# Antibody Fv design against a DUF2283 domain-containing protein

The target is a DUF2283 domain-containing protein from the TACK group.

Target sequence: MEKDRIVMSYDKDADTVYISFGKPRKAVSEEIDPYVIVRRDPKTKEMVGITITNFSKYFETKKRLSIETPAS

Starting Fv, numbered sequentially along each chain: VH: QVQLVESGPGLVQPSQSLSITCTVSGFSLTDYLIHWVRQSPGKGLEWLGVIFFDGHSNYNAAFISRLSITKDNSKSQVFFKMNSLQPNDTAVYYCDRLDYGKGPEYYWGQGTLVTVSA VL: DVLMTQSPLSLPVSLGDQASISCRSSQTVLDSNGENNLEWYLQKPGQSPKLLIYKASNRAYGVPDRFSGSGSGTDFTLKISRVEAEDLGVYYCFQTRGEPLTFGGGTKLEIK

Predicted structure:
Amino acid sequence: MEKDRIVMSYDKDADTVYISFGKPRKAVSEEIDPYVIVRRDPKTKEMVGITITNFSKYFETKKRLSIETPAS
Amino acid sequence: QVQLVESGPGLVQPSQSLSITCTVSGFSLTDYLIHWVRQSPGKGLEWLGVIFFDGHSNYNAAFISRLSITKDNSKSQVFFKMNSLQPNDTAVYYCDRLDYGKGPEYYWGQGTLVTVSA
Amino acid sequence: DVLMTQSPLSLPVSLGDQASISCRSSQTVLDSNGENNLEWYLQKPGQSPKLLIYKASNRAYGVPDRFSGSGSGTDFTLKISRVEAEDLGVYYCFQTRGEPLTFGGGTKLEIK
């Protein structure tokens, strides 16, 4: 398989981190908790990205964030 | 100043594809998300999707099977392509710089009317 | 999907009246910070929508203080303390809490 990149982008004004896996893909969003949204290709069910909202405020009280990957 | 301008075909025949180009100025597409919204008499304002900094895109599930949003950062252009148009797809189509409601800055294009002939 | 319901659909007023527009969402629009991801827009004929209020109660740049937003969770109100001719048009509420982002059906503010 071809190696894919992980790209992380931070929108300071929205305090939101976008994490993308591999080449650009189409997705729909699924909120898995109040801070975390998984972006998934609805046909293949592949997780193509993660959005973390209120990023800096989340880590004011916490040291790590763990995300279970959805079943493919 | 920040500006978004939609350019589309005006008239589309049933079952054909729609292509709209959103040209932006005053900011870089590598720094901001671009959303697409349409406005029609039958369904009002509908959010269609968004393209991210890195070219990934999210869609309203009702449209994802026939809609693709892409961009060319070096040309400051976002491309909207929707297949299999029908008369109820007649609407004004907008590209927008929105921040998911987090701040006071927002920018909408002027919109482009697309009419799908009956 | 979050359904946004506005009332009234049409609001006839005289200039100088106070106007009040309601928006109700089918699910909470509060985010994990306790902020309401709810916006109000005004669309005048022939124009794109223009932002009035973000986060339910904050005025966008250049919006007169006769506009105020209130509410939380699922029930929101936009008030205009003294309607001027430039305020006429269609008002929309818009939620950004979850995708798909969704708009209310609109409220037309018009002269009696």

All complexes described here are modelled, and every binding outcome is a prediction rather than a measurement.

## 1. VL Ser32

With tyrosine in place of VL Ser32, in CDR-L1, the candidate is expected to bind about as well as the starting design, which remains the incumbent. The ring keeps serine's packing against target Pro34 and Tyr35 but loses its hydrogen bond to target Asn54. VH Asp99 also comes near the like charges of target Asp11 and Asp13.

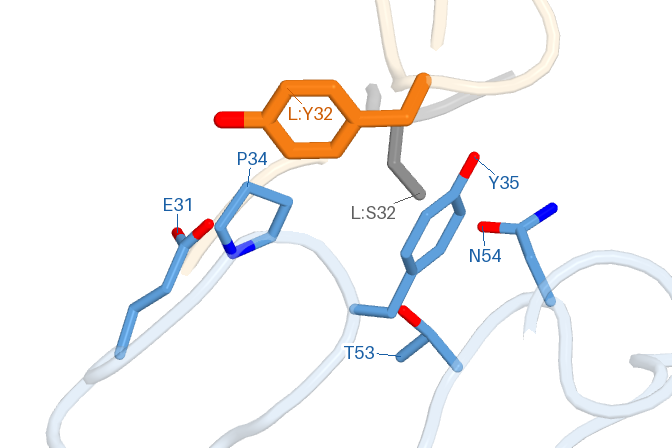
Tyrosine in place of VL Ser32 near target Pro34, Tyr35 and Asn54, with old side chains gray, new ones orange and target residues blue. The close-ups each come from a single predicted structure, whose polar contacts are dashed; only those that persist from model to model count as bonds in the text.

## 2. VH Ser57 and Tyr59

Methionine in place of VH Ser57 and histidine in place of VH Tyr59 give what is expected to be a much weaker binder. The original CDR-H2 residues pair backbone to backbone with target Arg25 and Ala27, and Tyr59 rests against target Lys26. The candidate cannot be placed reliably on the target, so the cause is unresolved.

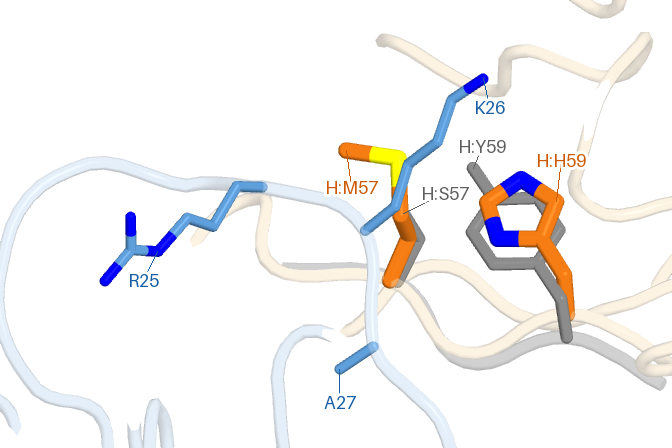
The VH 57 methionine and VH 59 histidine swaps, with target Arg25, Lys26 and Ala27.

## 3. VH Tyr59 and VL Ser32

A candidate with asparagine in place of VH Tyr59 and leucine in place of VL Ser32 is expected to be far weaker than the incumbent. Its position on the target is uncertain. Both this candidate and the previous one remove Tyr59, suggesting that its packing on target Lys26 matters, though neither isolates it.

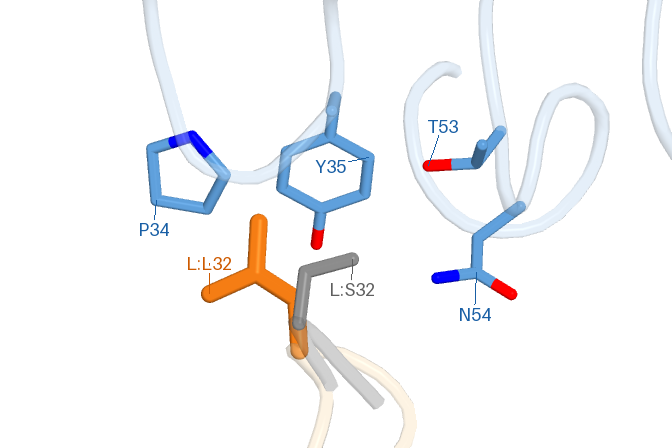
Leucine at VL 32, overlaid on the earlier design's pose, near target Pro34, Tyr35 and Asn54.

## 4. VH Tyr100 and VL Ser32

Proline in place of both VH Tyr100 and VL Ser32 is expected to make a stronger binder, and this becomes the incumbent. In CDR-H3, Tyr100 only grazes target Tyr18, and its replacement makes no lasting contact. VL Pro32 still packs against target Pro34 and Tyr35, without the bond to Asn54. Proline restricts the backbone and may steady either loop, but the contacts do not explain the gain.

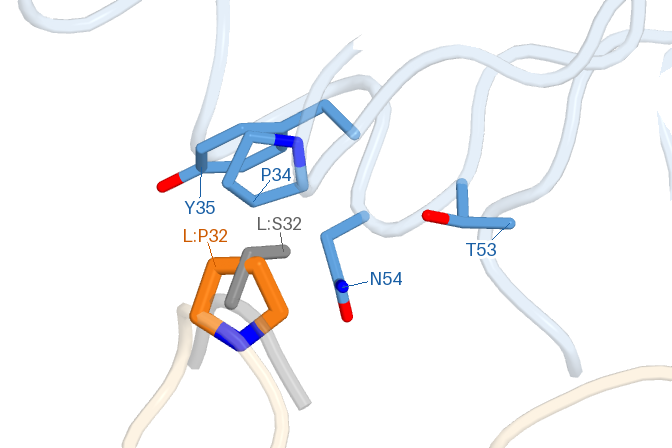
Proline at VL 32, with target Pro34, Tyr35 and Asn54.

## 5. VH Phe52 and Phe53

With tryptophan in place of both VH Phe52 and Phe53, a much weaker binder is expected. In the incumbent, these CDR-H2 rings share target Tyr18, with Phe52 also reaching Arg39 and Phe53 covering Ser9 and Asp11. No dependable binding arrangement emerges for the candidate, perhaps because two larger rings crowd this patch.

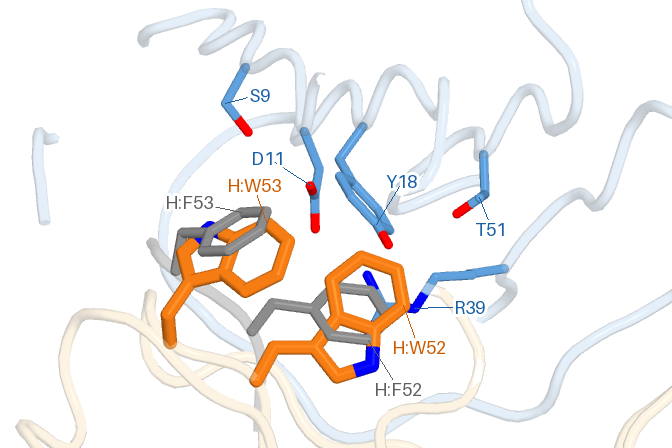
Tryptophans at VH 52 and 53, with target Ser9, Asp11, Tyr18 and Arg39.

## 6. VH Gly55 and Gly103

Aspartate in place of VH Gly55 and lysine in place of VH Gly103 yield an expected stronger binder, and both swaps carry forward. Asp55 packs against target Pro24, which glycine hardly reaches, and framework VH Ala61 gains contact with target Val28. Position 103, in CDR-H3, has no steady contact before or after. The added packing may help, but the swaps cannot be credited separately.

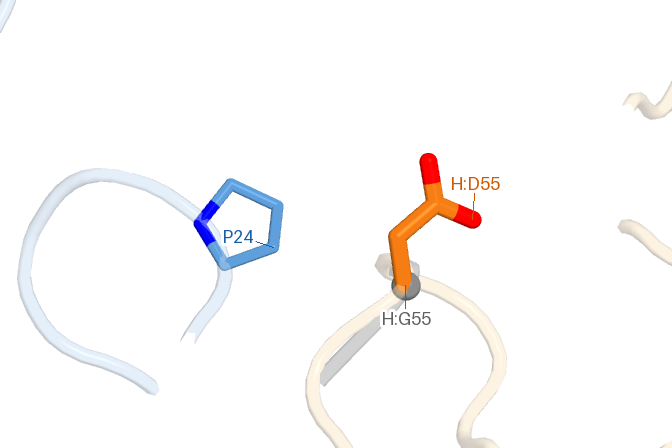
Aspartate at VH 55, with target Pro24.

## 7. VH His56

Tryptophan in place of VH His56, in CDR-H2, is expected to give a far weaker binder. Histidine packs on target Ser20, Lys23 and Pro24 and hydrogen-bonds to the backbone of Gly22 and Lys23. Tryptophan touches more residues, adding target Phe21, Arg25 and Val48, but makes neither bond. VH Ser57 also loses its backbone bond to target Arg25, and VH Ala61 leaves target Val28. Extra surface apparently cannot replace well-placed hydrogen bonds.

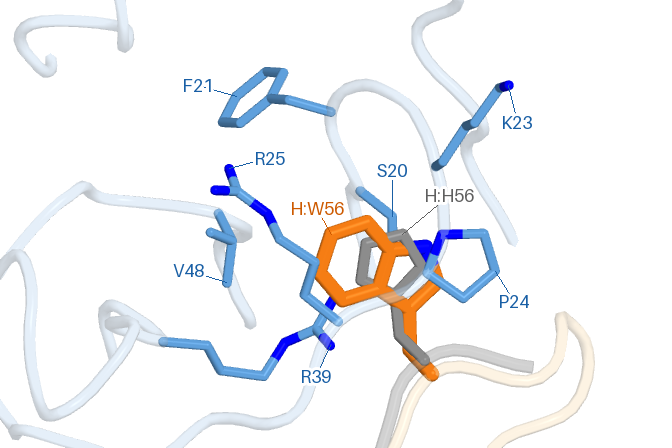
Tryptophan at VH 56, with target Ser20, Phe21, Lys23, Pro24, Arg25 and Val48.

## 8. VH Ser57 and VL Asp31

Combining aspartate in place of VH Ser57 with arginine in place of VL Asp31, the candidate is expected to be a much weaker binder. VH Asp57 keeps the backbone bond to target Ala27 and gains contacts with Lys26 and Arg39, but drops the bond to Arg25. VL Arg31 hydrogen-bonds to target Thr53, whereas aspartate only brushes Asn54. Meanwhile, VH His56 loses both bonds to the target backbone, and VH Phe52 leaves target Arg39. This disturbance of CDR-H2 probably outweighs the additions.

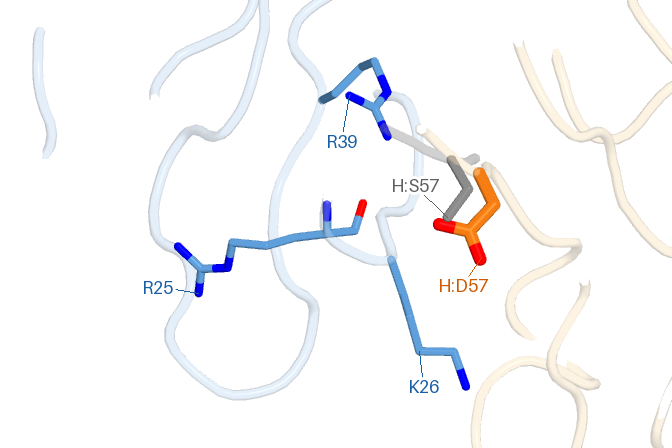
Aspartate at VH 57, with target Arg25, Lys26 and Arg39.

## 9. VH Phe52

Leucine in place of VH Phe52 is expected to be a stronger binder and takes over as the incumbent. It keeps the packing against target Tyr18 and Arg39, while VH His56 gains contact with target Arg25. An aromatic ring thus appears unnecessary here, and the smaller, branched side chain may let the loop settle more closely.

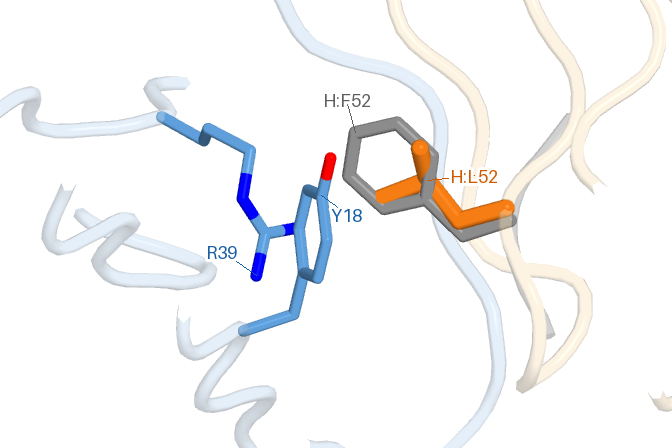
Leucine at VH 52, with target Tyr18 and Arg39.

## 10. VH Leu52 and Phe53

A weaker binder is expected from methionine in place of VH Leu52 together with tryptophan in place of VH Phe53. Methionine touches the same target residues as leucine. Tryptophan keeps target Ser9 and Tyr18 and adds a hydrogen bond to Ser9, but gives up Asp11, while VH His56 loses target Arg25. Both candidates containing Trp53 fall behind, although each also changes position 52.

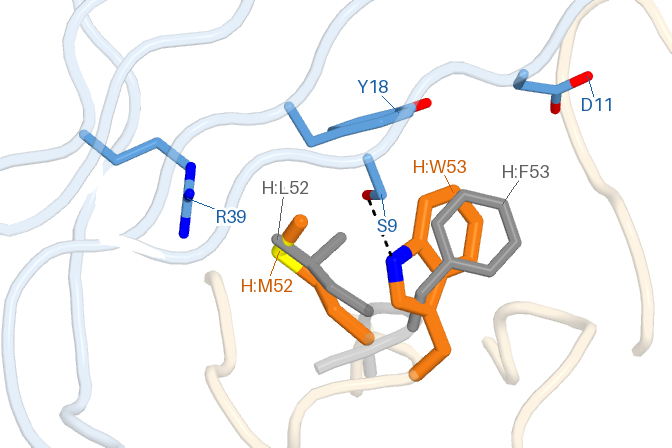
Methionine at VH 52 and tryptophan at VH 53, with target Ser9, Asp11, Tyr18 and Arg39.

## 11. VH Asn58 and VL Pro32

With glutamine in place of VH Asn58 and methionine in place of VL Pro32, the candidate is expected to be a weaker binder. Gln58 retains the hydrogen bond to target Ser29 and adds one to Arg39. Met32 leaves target Pro34, keeps Tyr35, now with a backbone hydrogen bond, and reaches Asn54, Lys57 and Tyr58. However, VH Leu52, VH His56 and VL Asn33 lose packing on target Arg39, Arg25 and Asn54, respectively. The longer side chains may gain contacts at their neighbors' expense.

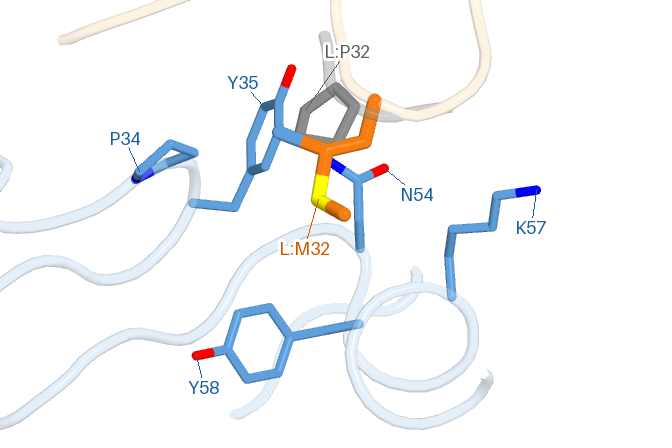
Methionine at VL 32, with target Pro34, Tyr35, Asn54, Lys57 and Tyr58.

## 12. VH His56

Isoleucine in place of VH His56 makes for an expected much weaker binder. It still packs on target Ser20 and Pro24, but loses Arg25, and its nonpolar side chain cannot bond to the Lys23 backbone. Nearby, VH Leu52 leaves target Arg39, VH Asp55 leaves Pro24, and VH Ser57 loses its bond to Arg25. Histidine seems to help seat the whole loop.

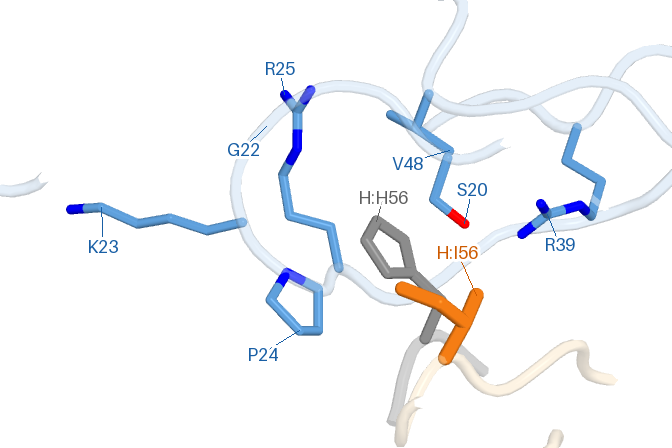
Isoleucine at VH 56, with target Ser20, Lys23, Pro24, Arg25 and Arg39.

## 13. VH His56

With tyrosine in place of VH His56, a weaker binder is expected. Tyrosine packs on target Ser20, Lys23 and Pro24 and hydrogen-bonds to the backbone of Phe21, Gly22 and Lys23, which may explain why the setback is smaller than with tryptophan or isoleucine. All three replacements, however, cost VH Ser57 its backbone bond to target Arg25.

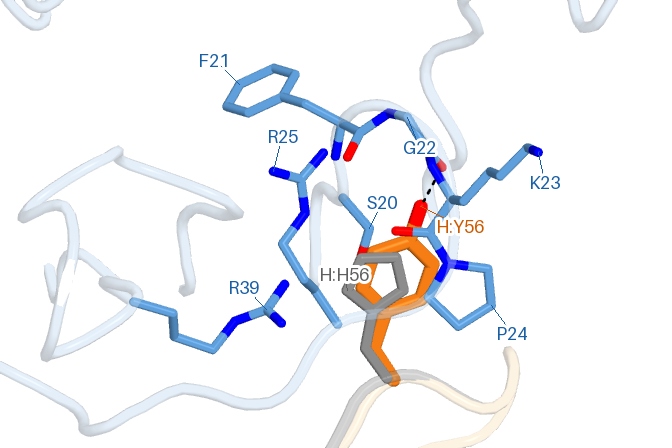
Tyrosine at VH 56, with target Ser20, Phe21, Gly22, Lys23 and Pro24.

## 14. VH Pro100

Alanine in place of VH Pro100 is expected to be a comparable binder, so the incumbent stays. Proline now skims target Asp13 and Ala14, alanine skims only Ala14, and VH His56 loses its packing on target Arg25. Neither that packing nor proline's rigidity at this position appears essential.

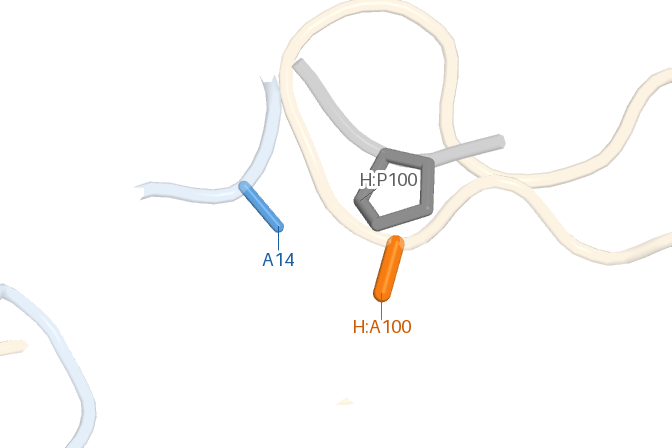
Alanine at VH 100, with target Ala14.

## 15. VH Asp54 and Asp55

Methionine in place of VH Asp54 and isoleucine in place of VH Asp55 produce a candidate expected to be far weaker. In the incumbent, Asp54 hydrogen-bonds to target Ser20 and Asp55 rests on target Pro24. The candidate's placement is too uncertain to read new contacts. Hydrophobic residues may forfeit that bond and suit the CDR-H2 turn poorly.

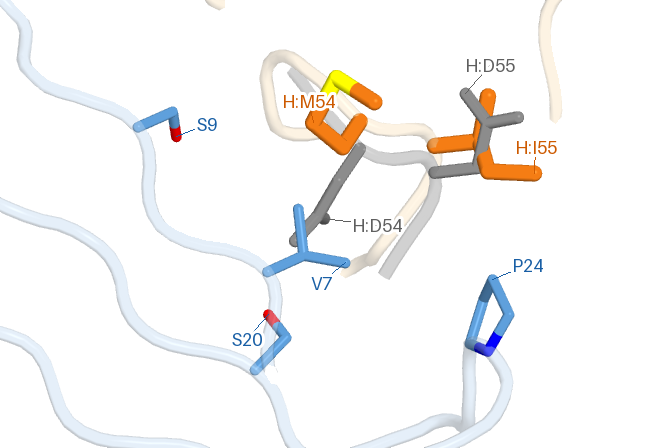
Methionine at VH 54 and isoleucine at VH 55, with target Ser20 and Pro24.

## 16. VH Leu52 and Phe53

The candidate with glycine in place of VH Leu52 and leucine in place of VH Phe53 is expected to be a much weaker binder. Glycine loses target Tyr18 and Arg39, and Leu53 keeps only Ser9, so neither covers Tyr18. VH Ala61 and Ile64 also leave target Val28. The pair probably has too little bulk for this surface.

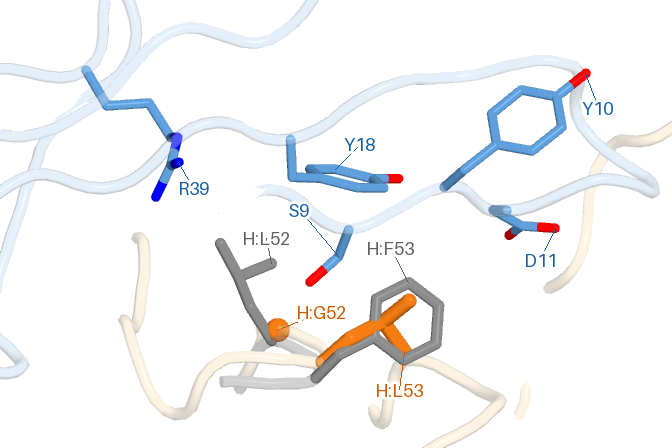
Glycine at VH 52 and leucine at VH 53, with target Ser9, Asp11, Tyr18 and Arg39.

## The resulting design

Candidate 9 is the best overall, carrying VH Leu52, Asp55, Pro100 and Lys103 with VL Pro32. It is expected to be a much stronger binder than the starting design, and its interface is modelled with confidence.

Final sequence: VH: QVQLVESGPGLVQPSQSLSITCTVSGFSLTDYLIHWVRQSPGKGLEWLGVILFDDHSNYNAAFISRLSITKDNSKSQVFFKMNSLQPNDTAVYYCDRLDPGKKPEYYWGQGTLVTVSA VL: DVLMTQSPLSLPVSLGDQASISCRSSQTVLDPNGENNLEWYLQKPGQSPKLLIYKASNRAYGVPDRFSGSGSGTDFTLKISRVEAEDLGVYYCFQTRGEPLTFGGGTKLEIK

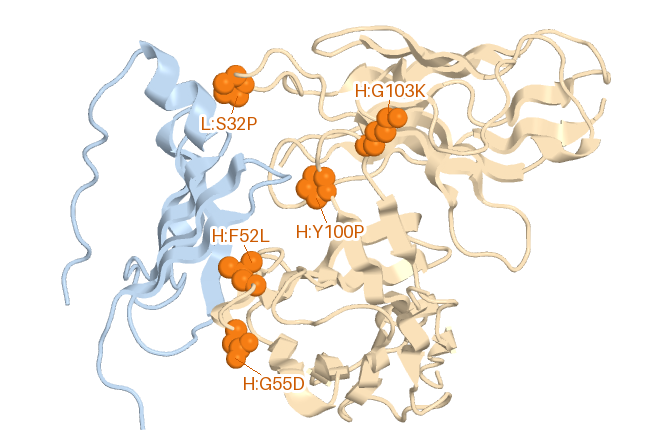
The final complex, with the target pale blue, the binder pale orange and side chains that differ from the start as orange spheres.

## What this target wants

The predictions favor an interface built around VH CDR-H2. Target Tyr18 is best covered by a medium hydrophobic residue at VH 52, preferably leucine, beside Phe53. VH Asp54 and Asp55 meet target Ser20 and Pro24. Histidine is the preferred residue at VH 56, apparently because it bonds to the target backbone while letting VH Ser57 pair with Arg25. VH Asn58 and Tyr59 continue the contact along target Lys26 to Ser29.

The untested supporting contacts are reasonable to keep: framework VH Ile64, Leu67 and Ser68 hydrogen-bond to target Lys26, VL Arg97 forms a salt bridge with target Glu31, and VL Glu99 bonds to target Ser29. VL 32 accepts serine, tyrosine or proline against target Pro34 and Tyr35, and VH 100 accepts proline or alanine.

The predictions argue against enlarging or shrinking VH 52 and 53 together, making VH 54 and 55 both hydrophobic, and replacing His56. Swaps at VH 57 to 59, tried only in pairs, also fare poorly. New contacts are not favored when they come at the cost of CDR-H2's existing packing and backbone hydrogen bonds.